Designing a minibinder against Bacteroides serine O-acetyltransferase

The target is serine O-acetyltransferase from Bacteroides, possibly a single domain of it.

Target sequence: MCSYRGGGVNIHHGWGTIVLAERIGENFSVYQNVTVGYGKDGKPSIGNHVSIYSGAVVFGGITIGDHVRIAANTVVRTDIPPHSLVYGNPAVIVH

Starting minibinder: SPNYPQDLTITVDGKTRHDRARTVLAAAAIAKRLARLKQQGKIKSLKFEMRDKEGNVLRIELQ

Predicted complex (target, then binder):
Amino acid sequence: MCSYRGGGVNIHHGWGTIVLAERIGENFSVYQNVTVGYGKDGKPSIGNHVSIYSGAVVFGGITIGDHVRIAANTVVRTDIPPHSLVYGNPAVIVH
Amino acid sequence: SPNYPQDLTITVDGKTRHDRARTVLAAAAIAKRLARLKQQGKIKSLKFEMRDKEGNVLRIELQ
């Protein structure tokens, strides 16, 4: 599955969520049908207070900053700065 | 013409097949469905790899 350090992990996993992350910060929330997986450059590193909504796909050796929200069915393959909302296809980063 | 740019390499119980998907979301849906079969005990192992046209790779491995 994954290795993480921190407290307050809120896993709202329903059916089909897979989280393979390098690290996961505090207060991580993840919903159903989410995929967090490997890329060529490693696994995602997930900061503090991150929420990943249903059906989103996050992959690669990327960094997800603190206080990021990734909307449902969004594909993320790049670093996301802290305090961002990410949505759409193609993904739009609102910082 | 029907272009399925996501290249998939899927190994289930040691047997590898190749497939394609239209989008990353479709590729991930295939991976999640196979992961469900693994959870249900219907397959014993899963290696899933998606490669897109930009060279990005998504990998899921469950054993």

All structures and binding outcomes here are computer predictions, and none has been measured.

1. What does Gln40Val do in the binder's helix? It is predicted to stabilize the complex, and this design becomes the template, the best so far and the basis for further substitutions. Valine replaces a flexible polar side chain with a compact nonpolar one. Neither residue keeps a steady hold on the target in this comparison, so the contacts leave the gain unexplained.

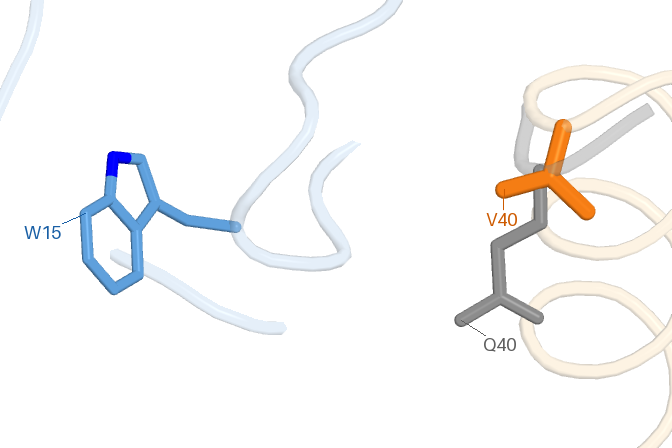
Gln40Val near Trp15, with the old side chain in gray, the new one in orange and the target's residues in blue. Dashes in these pictures mark polar contacts in a single prediction; the text counts only contacts that most of the models share.

2. How does Arg59Tyr fare in the binder's fourth strand? It scores below the template and is dropped. Both residues form a backbone-to-backbone hydrogen bond with the target's Tyr38 and rest against it. Tyrosine also reaches the target's Gly39 and Lys40, but the binder's Ala28 loses touch with the target's Thr35. A rigid ring may be harder to accommodate here than a flexible chain, despite its extra contacts.

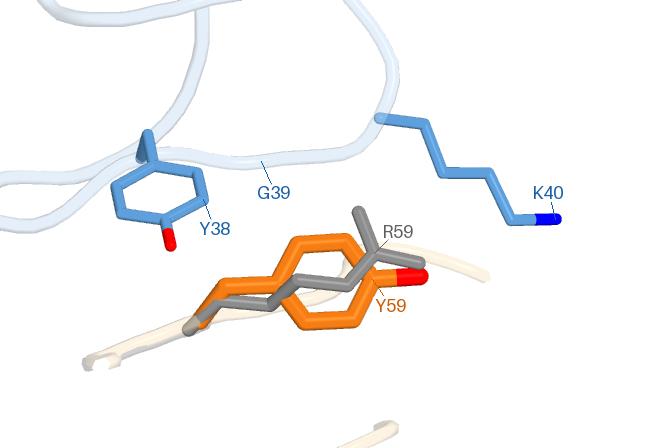
Arg59Tyr with the target's Tyr38, Gly39 and Lys40.

3. What about Leu58Trp, one position earlier in that strand? The predicted loss is large, and leucine stays. The binder's Leu58 fits against the target's Gly37 and Phe59, whereas the tryptophan design yields no reliable bound arrangement. A likely reading is that the space suits a medium-sized hydrophobic side chain and is too tight for a bulky aromatic one.

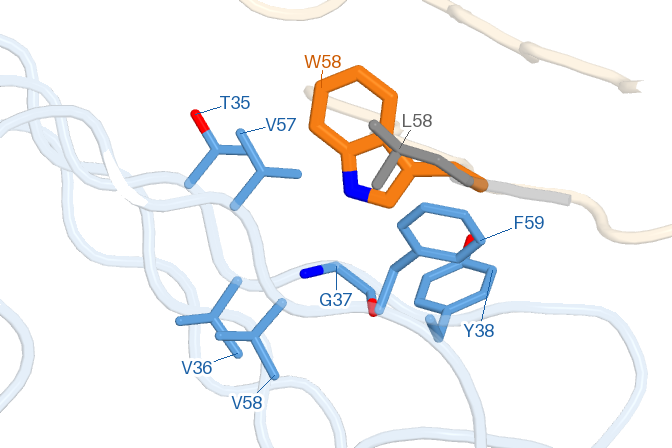
Leu58Trp with the target's Thr35 to Tyr38 and Val57 to Phe59.

4. Does Arg59Lys make a difference? The prediction is essentially level, so the template keeps arginine. Lysine preserves the backbone hydrogen bond and the packing with the target's Tyr38. Both side chains are long, flexible and positively charged, and arginine's guanidinium tip appears to add nothing essential.

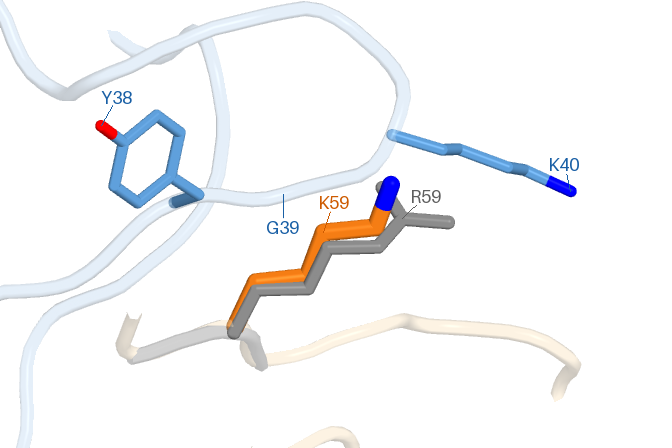
Arg59Lys beside the target's Tyr38, Gly39 and Lys40.

5. What follows from Glu54Thr, in the loop before the binder's fourth strand? It is predicted to destabilize the complex severely and is discarded. Glutamate only grazes the target's Arg77, yet with threonine the binder cannot be placed with confidence. So faint a contact hardly explains the result. Losing a negative charge near the arginine might matter, or the branched threonine might distort the loop.

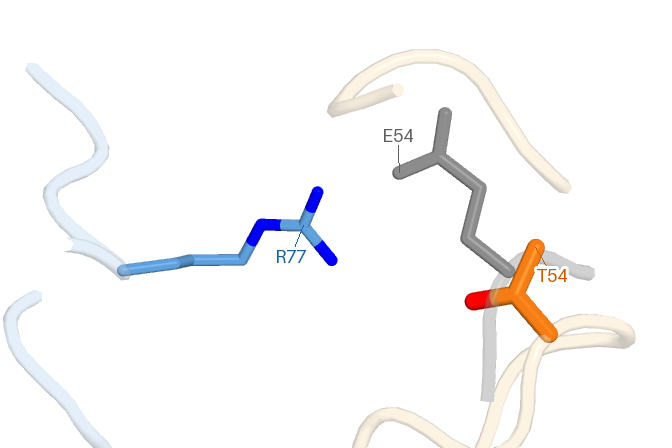
Glu54Thr and the target's Arg77.

6. How does the binder's helix respond to Lys32Asn? The design comes out far ahead in the prediction and becomes the template. Lysine lies against the target's Ile18 and Asn33, hydrogen bonding to the Asn33 backbone and to Thr35. Asparagine keeps the Thr35 bond and the Asn33 packing, but its backbone partner is now the target's Gly16. The binder's Ala35, Arg36 and Pro2 gain contact with the target's Gly16, Trp15 and Asn89, respectively. Some contacts lapse, including that of the binder's Ala28 with Thr35, and the binder's Arg51 no longer sits near the target's like-charged Lys40. The short amide probably lets the helix settle against the Trp15 loop while still satisfying polar partners.

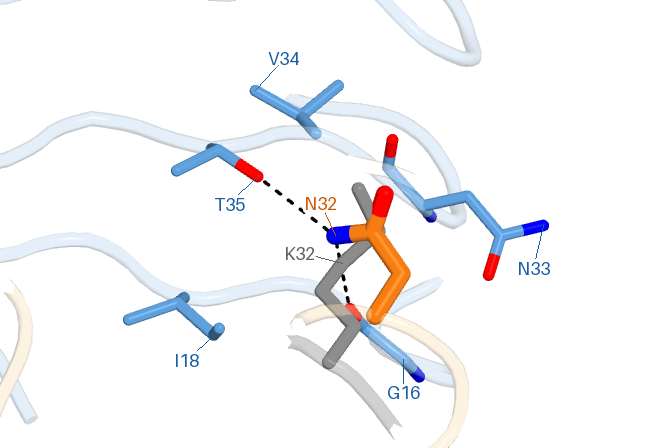
Lys32Asn with the target's Gly16, Ile18, Asn33, Val34 and Thr35.

7. Where does Asn56Asp, in the binder's fourth strand, leave the design? It scores about even with the template and is not adopted. Asparagine merely brushes the target's Arg77, while the negatively charged aspartate forms a salt bridge with it. Meanwhile the binder's Pro2 and Met50 lose their contacts with the target's Asn89 and Phe59. Those losses, or the cost of pulling charged groups away from water, may offset the bridge.

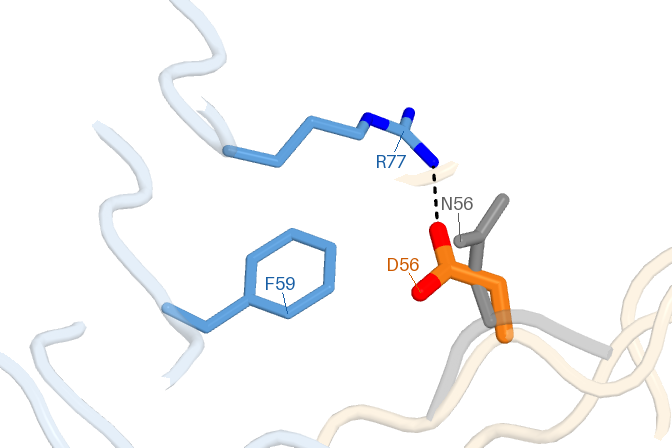
Asn56Asp near the target's Phe59 and Arg77.

8. What happens with Val40Gln + Glu54Asp + Asn56Asp? Together they bring no clear predicted change, and the template stands. The binder's Asp56 pairs with the target's Arg77 and touches Phe59, while position 54 has no steady partner before or after. The binder's Val40 now packs on the target's Trp15 in the template, and restoring glutamine removes that contact. The binder's Gln39 also leaves Trp15, and its Met50 leaves the target's Phe59. Gains and losses may cancel, but the individual effects cannot be separated.

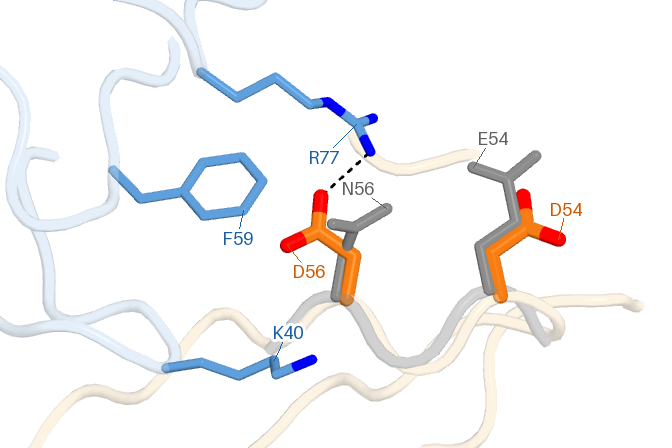
Asn56Asp and Glu54Asp with the target's Lys40, Phe59 and Arg77.

9. What is the effect of Asn32Arg in the helix? It is computed to be unfavorable, so asparagine remains. Arginine behaves much like the original lysine, packing on the target's Ile18 and Asn33 and hydrogen bonding to the Asn33 backbone and Thr35. The binder's Ala28 regains the target's Thr35, but the bond to Gly16 disappears, and the binder's Ala35 and Arg36 lose their packing on the Trp15 and Gly16 loop. A long side chain seems to hold this end of the helix away.

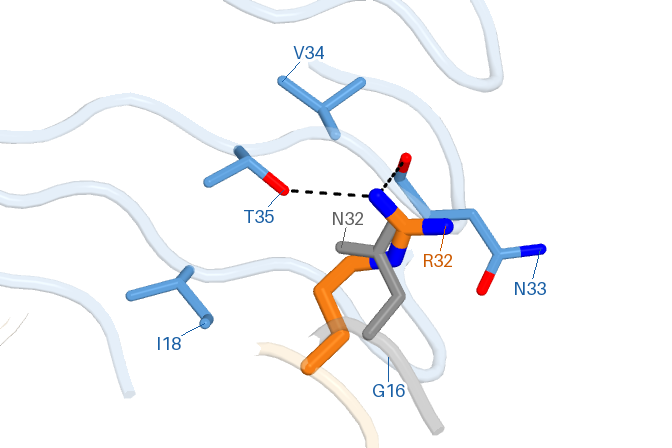
Asn32Arg among the target's Gly16, Ile18, Asn33, Val34 and Thr35.

10. And Asn32Leu? This design falls far behind in the prediction and is set aside. Leucine is close to asparagine in size and touches the target's Gly16, Ile18 and Asn33, but its side chain cannot hydrogen bond to Gly16 or Thr35. The binder's Ala35 and Arg36 again lose their packing on the target's loop. Taken together, the residues tried here suggest that the site needs a side chain that is both short and polar.

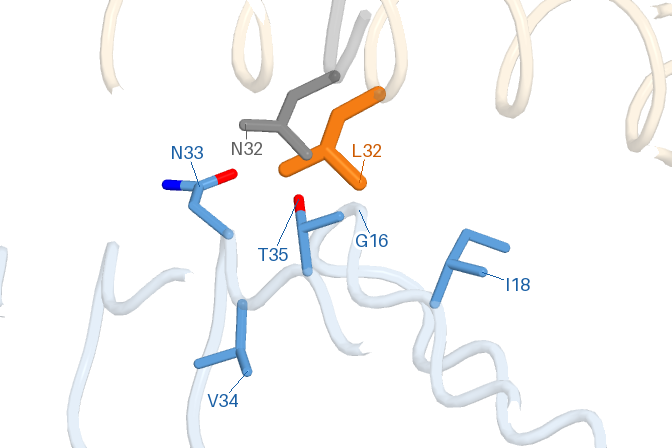
Asn32Leu with the target's Gly16, Ile18, Asn33, Val34 and Thr35.

11. How does Ala27Gly + Glu54Asp + Asn56Asp compare? It gives a predicted gain, and all three substitutions pass into the new template. The binder's Asp56 forms its salt bridge with the target's Arg77, while helix position 27 and loop position 54 have no steady target contact before or after. The binder's Asn3 gains a hydrogen bond to the target's Asn89, although its Ala28, Met50 and Leu58 lose contact with the target's Val57, Phe59 and Gly37, respectively. Asn56Asp alone was neutral and the other two are never tested singly, so the credit belongs to the combination.

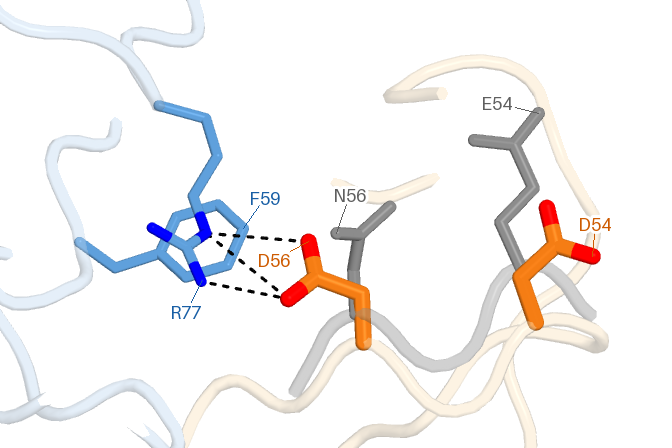
Asn56Asp and Glu54Asp beside the target's Phe59 and Arg77.

12. What does Leu25Gln do, earlier in the binder's helix? It scores far below the template, which is retained. Leucine packs against the target's Asn73 and Val75. Glutamine still touches Val75 and hydrogen bonds to the Asn73 backbone. Contacts shift elsewhere too: the binder's Arg36, for example, trades the target's Trp15 for a bond to the Gly14 backbone, and the binder's Pro2 and Ala35 lose their packing on the target's Asn89 and Gly16. The new hydrogen bonds apparently cannot replace a well-fitted hydrophobic side chain.

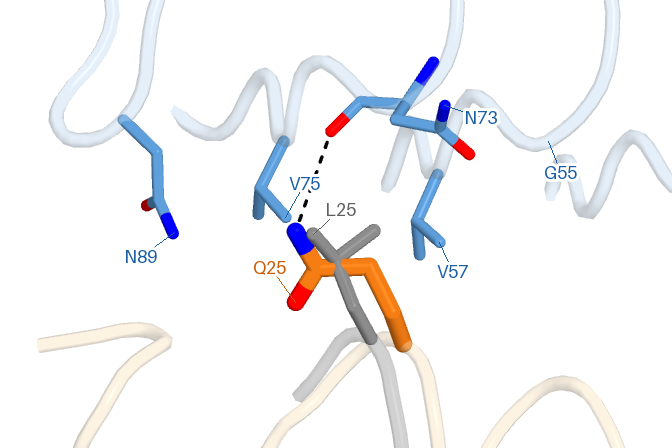
Leu25Gln with the target's Gly55, Val57, Asn73, Val75 and Asn89.

13. How does Leu25Phe turn out? It is computed to be strongly unfavorable, and leucine is kept. Phenylalanine maintains contact with the target's Asn73 and Val75 and adds Val57. Other contacts also appear, but the binder's Val24, Asn32 and Ala35 lose their packing on the target's Val75, Asn33 and Gly16, respectively. The larger ring probably shifts the helix, which suggests that shape matters here as well as hydrophobicity.

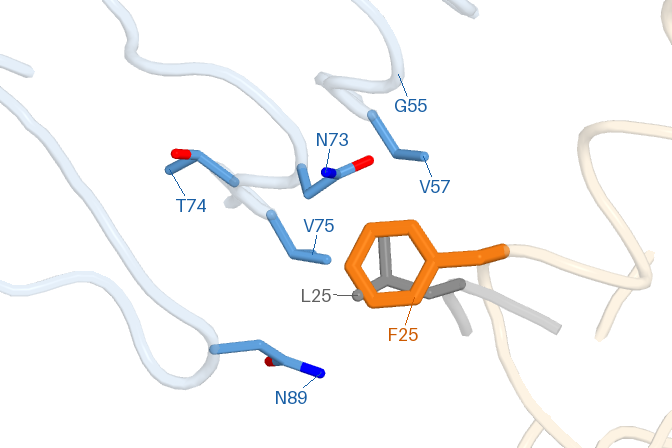
Leu25Phe with the target's Gly55, Val57, Asn73, Thr74, Val75 and Asn89.

14. What comes of Arg59Met in the fourth strand? The prediction hardly moves, and arginine stays. Methionine retains the backbone bond and packing with the target's Tyr38, and both it and the binder's Val57 pick up contact with the target's Gly39. Positive charge therefore seems dispensable. Arginine, lysine and methionine share a flexible chain that the less favorable tyrosine lacks.

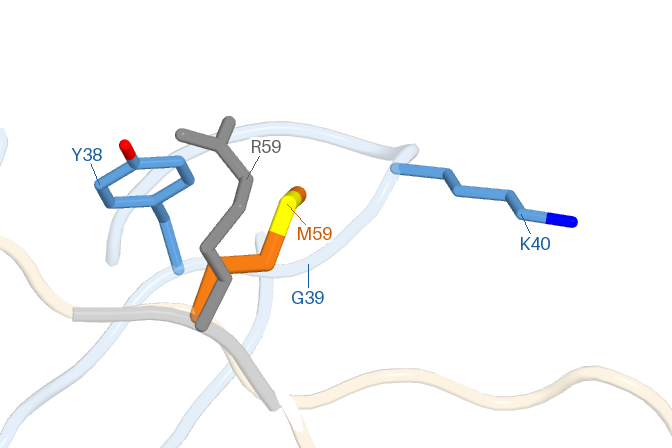
Arg59Met against the target's Tyr38, Gly39 and Lys40.

15. Does Val57Phe, in the same binder strand, alter the picture? It ties roughly with the template in the prediction and is not carried forward. Valine rests on the target's Lys40, and phenylalanine covers both Lys40 and Gly39. This position appears open enough to accept a ring without gaining from it.

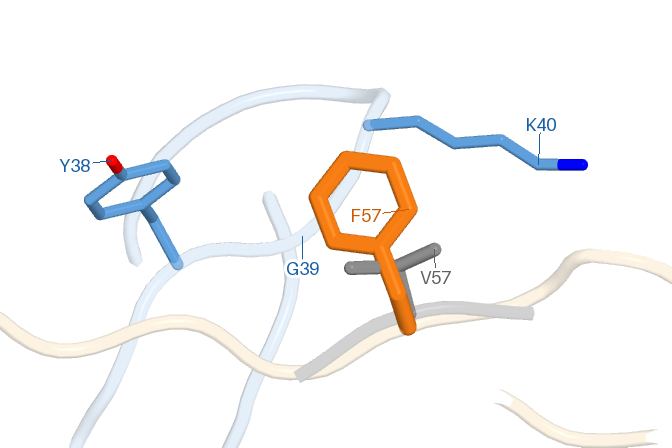
Val57Phe near the target's Tyr38, Gly39 and Lys40.

16. What about Asn3Asp, in the binder's N-terminal loop? The substitution is computed to be neutral, leaving the template unchanged. Either side chain can accept a hydrogen bond, and both residues bond to the target's Asn89. The binder's Ala28 regains the target's Val57 while its Pro2 loses the target's Val75. The added charge brings no evident benefit.

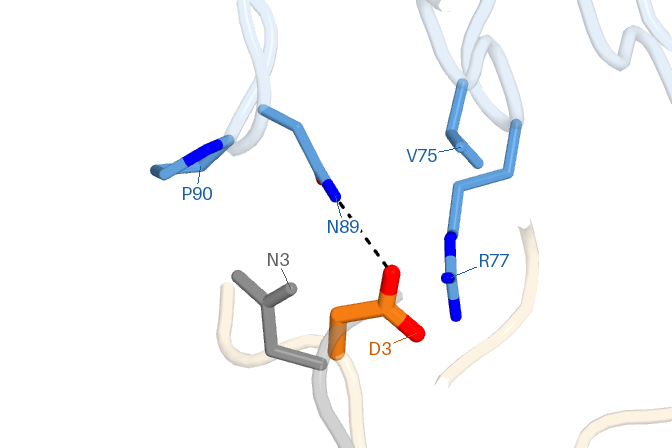
Asn3Asp with the target's Val75, Arg77, Asn89 and Pro90.

17. How does Leu58Tyr fare in the fourth strand? It is predicted to destabilize the complex greatly and is not kept. In the template, leucine packs on the target's Thr35 and Phe59. Tyrosine retains Phe59 but exchanges Thr35 for packing and a hydrogen bond with the target's Arg77. The binder's Ile60 picks up Thr35, and its Gln39 loses the target's Trp15. As with tryptophan, the ring seems too bulky for the space leucine fills.

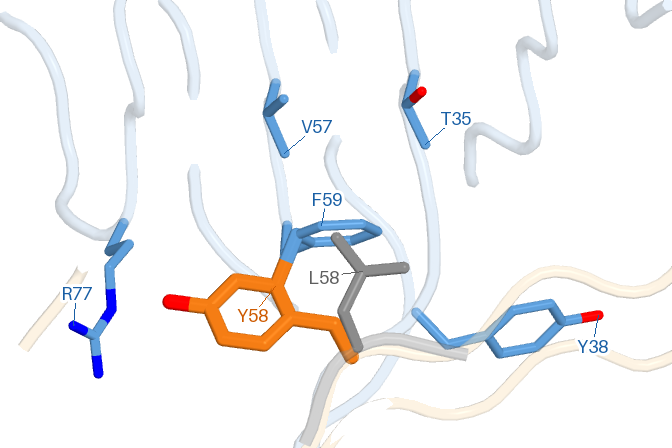
Leu58Tyr with the target's Thr35, Tyr38, Val57, Phe59 and Arg77.

The best design overall is design 11, which carries Ala27Gly + Lys32Asn + Gln40Val + Glu54Asp + Asn56Asp. It scores far above the starting minibinder, and its interface is predicted with confidence.

Final sequence: SPNYPQDLTITVDGKTRHDRARTVLAGAAIANRLARLKQVGKIKSLKFEMRDKDGDVLRIELQ

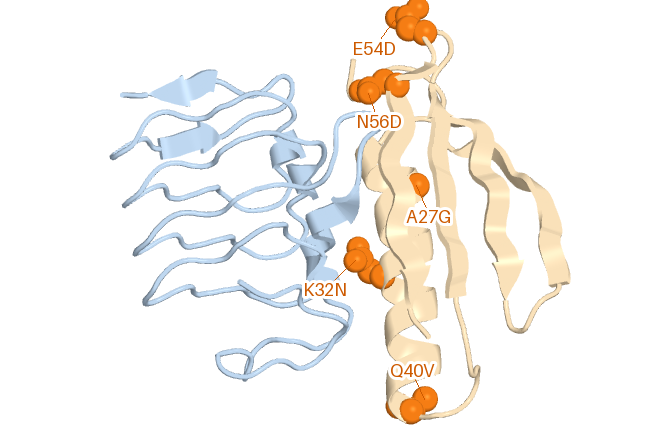
The final complex, with the target in pale blue, the binder in pale orange and the side chains that differ from the start as orange spheres.

What, then, does this target want from a binder? The predictions favor a closely seated helix beside a strand that bonds to the target's backbone. On the helix, they favor a short polar side chain at position 32, where asparagine links the target's Gly16 and Thr35. The binder's Ala35, Arg36, Gln39 and Val40 then meet the target's loop around Trp15. Further back, the binder's Val24 and Leu25 supply compact hydrophobic packing around the target's Val75.

On the strand, the predictions favor leucine at position 58, against the target's Thr35 and Phe59, and a flexible side chain at 59, whose backbone bonds to the target's Tyr38. The binder's Ile60 covers the target's Ile18 and Leu20 in the model, though it was never varied. Aspartates at binder positions 54 and 56 suit the region near the target's Arg77, with a predicted gain only in the combination that includes Gly27. Binder positions 3 and 57 tolerate the alternatives tried.

The predictions argue against aromatic rings at binder positions 25, 58 and 59, glutamine at 25, long or nonpolar side chains at 32, and threonine at 54. Throughout, they favor preserving the fit of the whole interface over adding a local contact.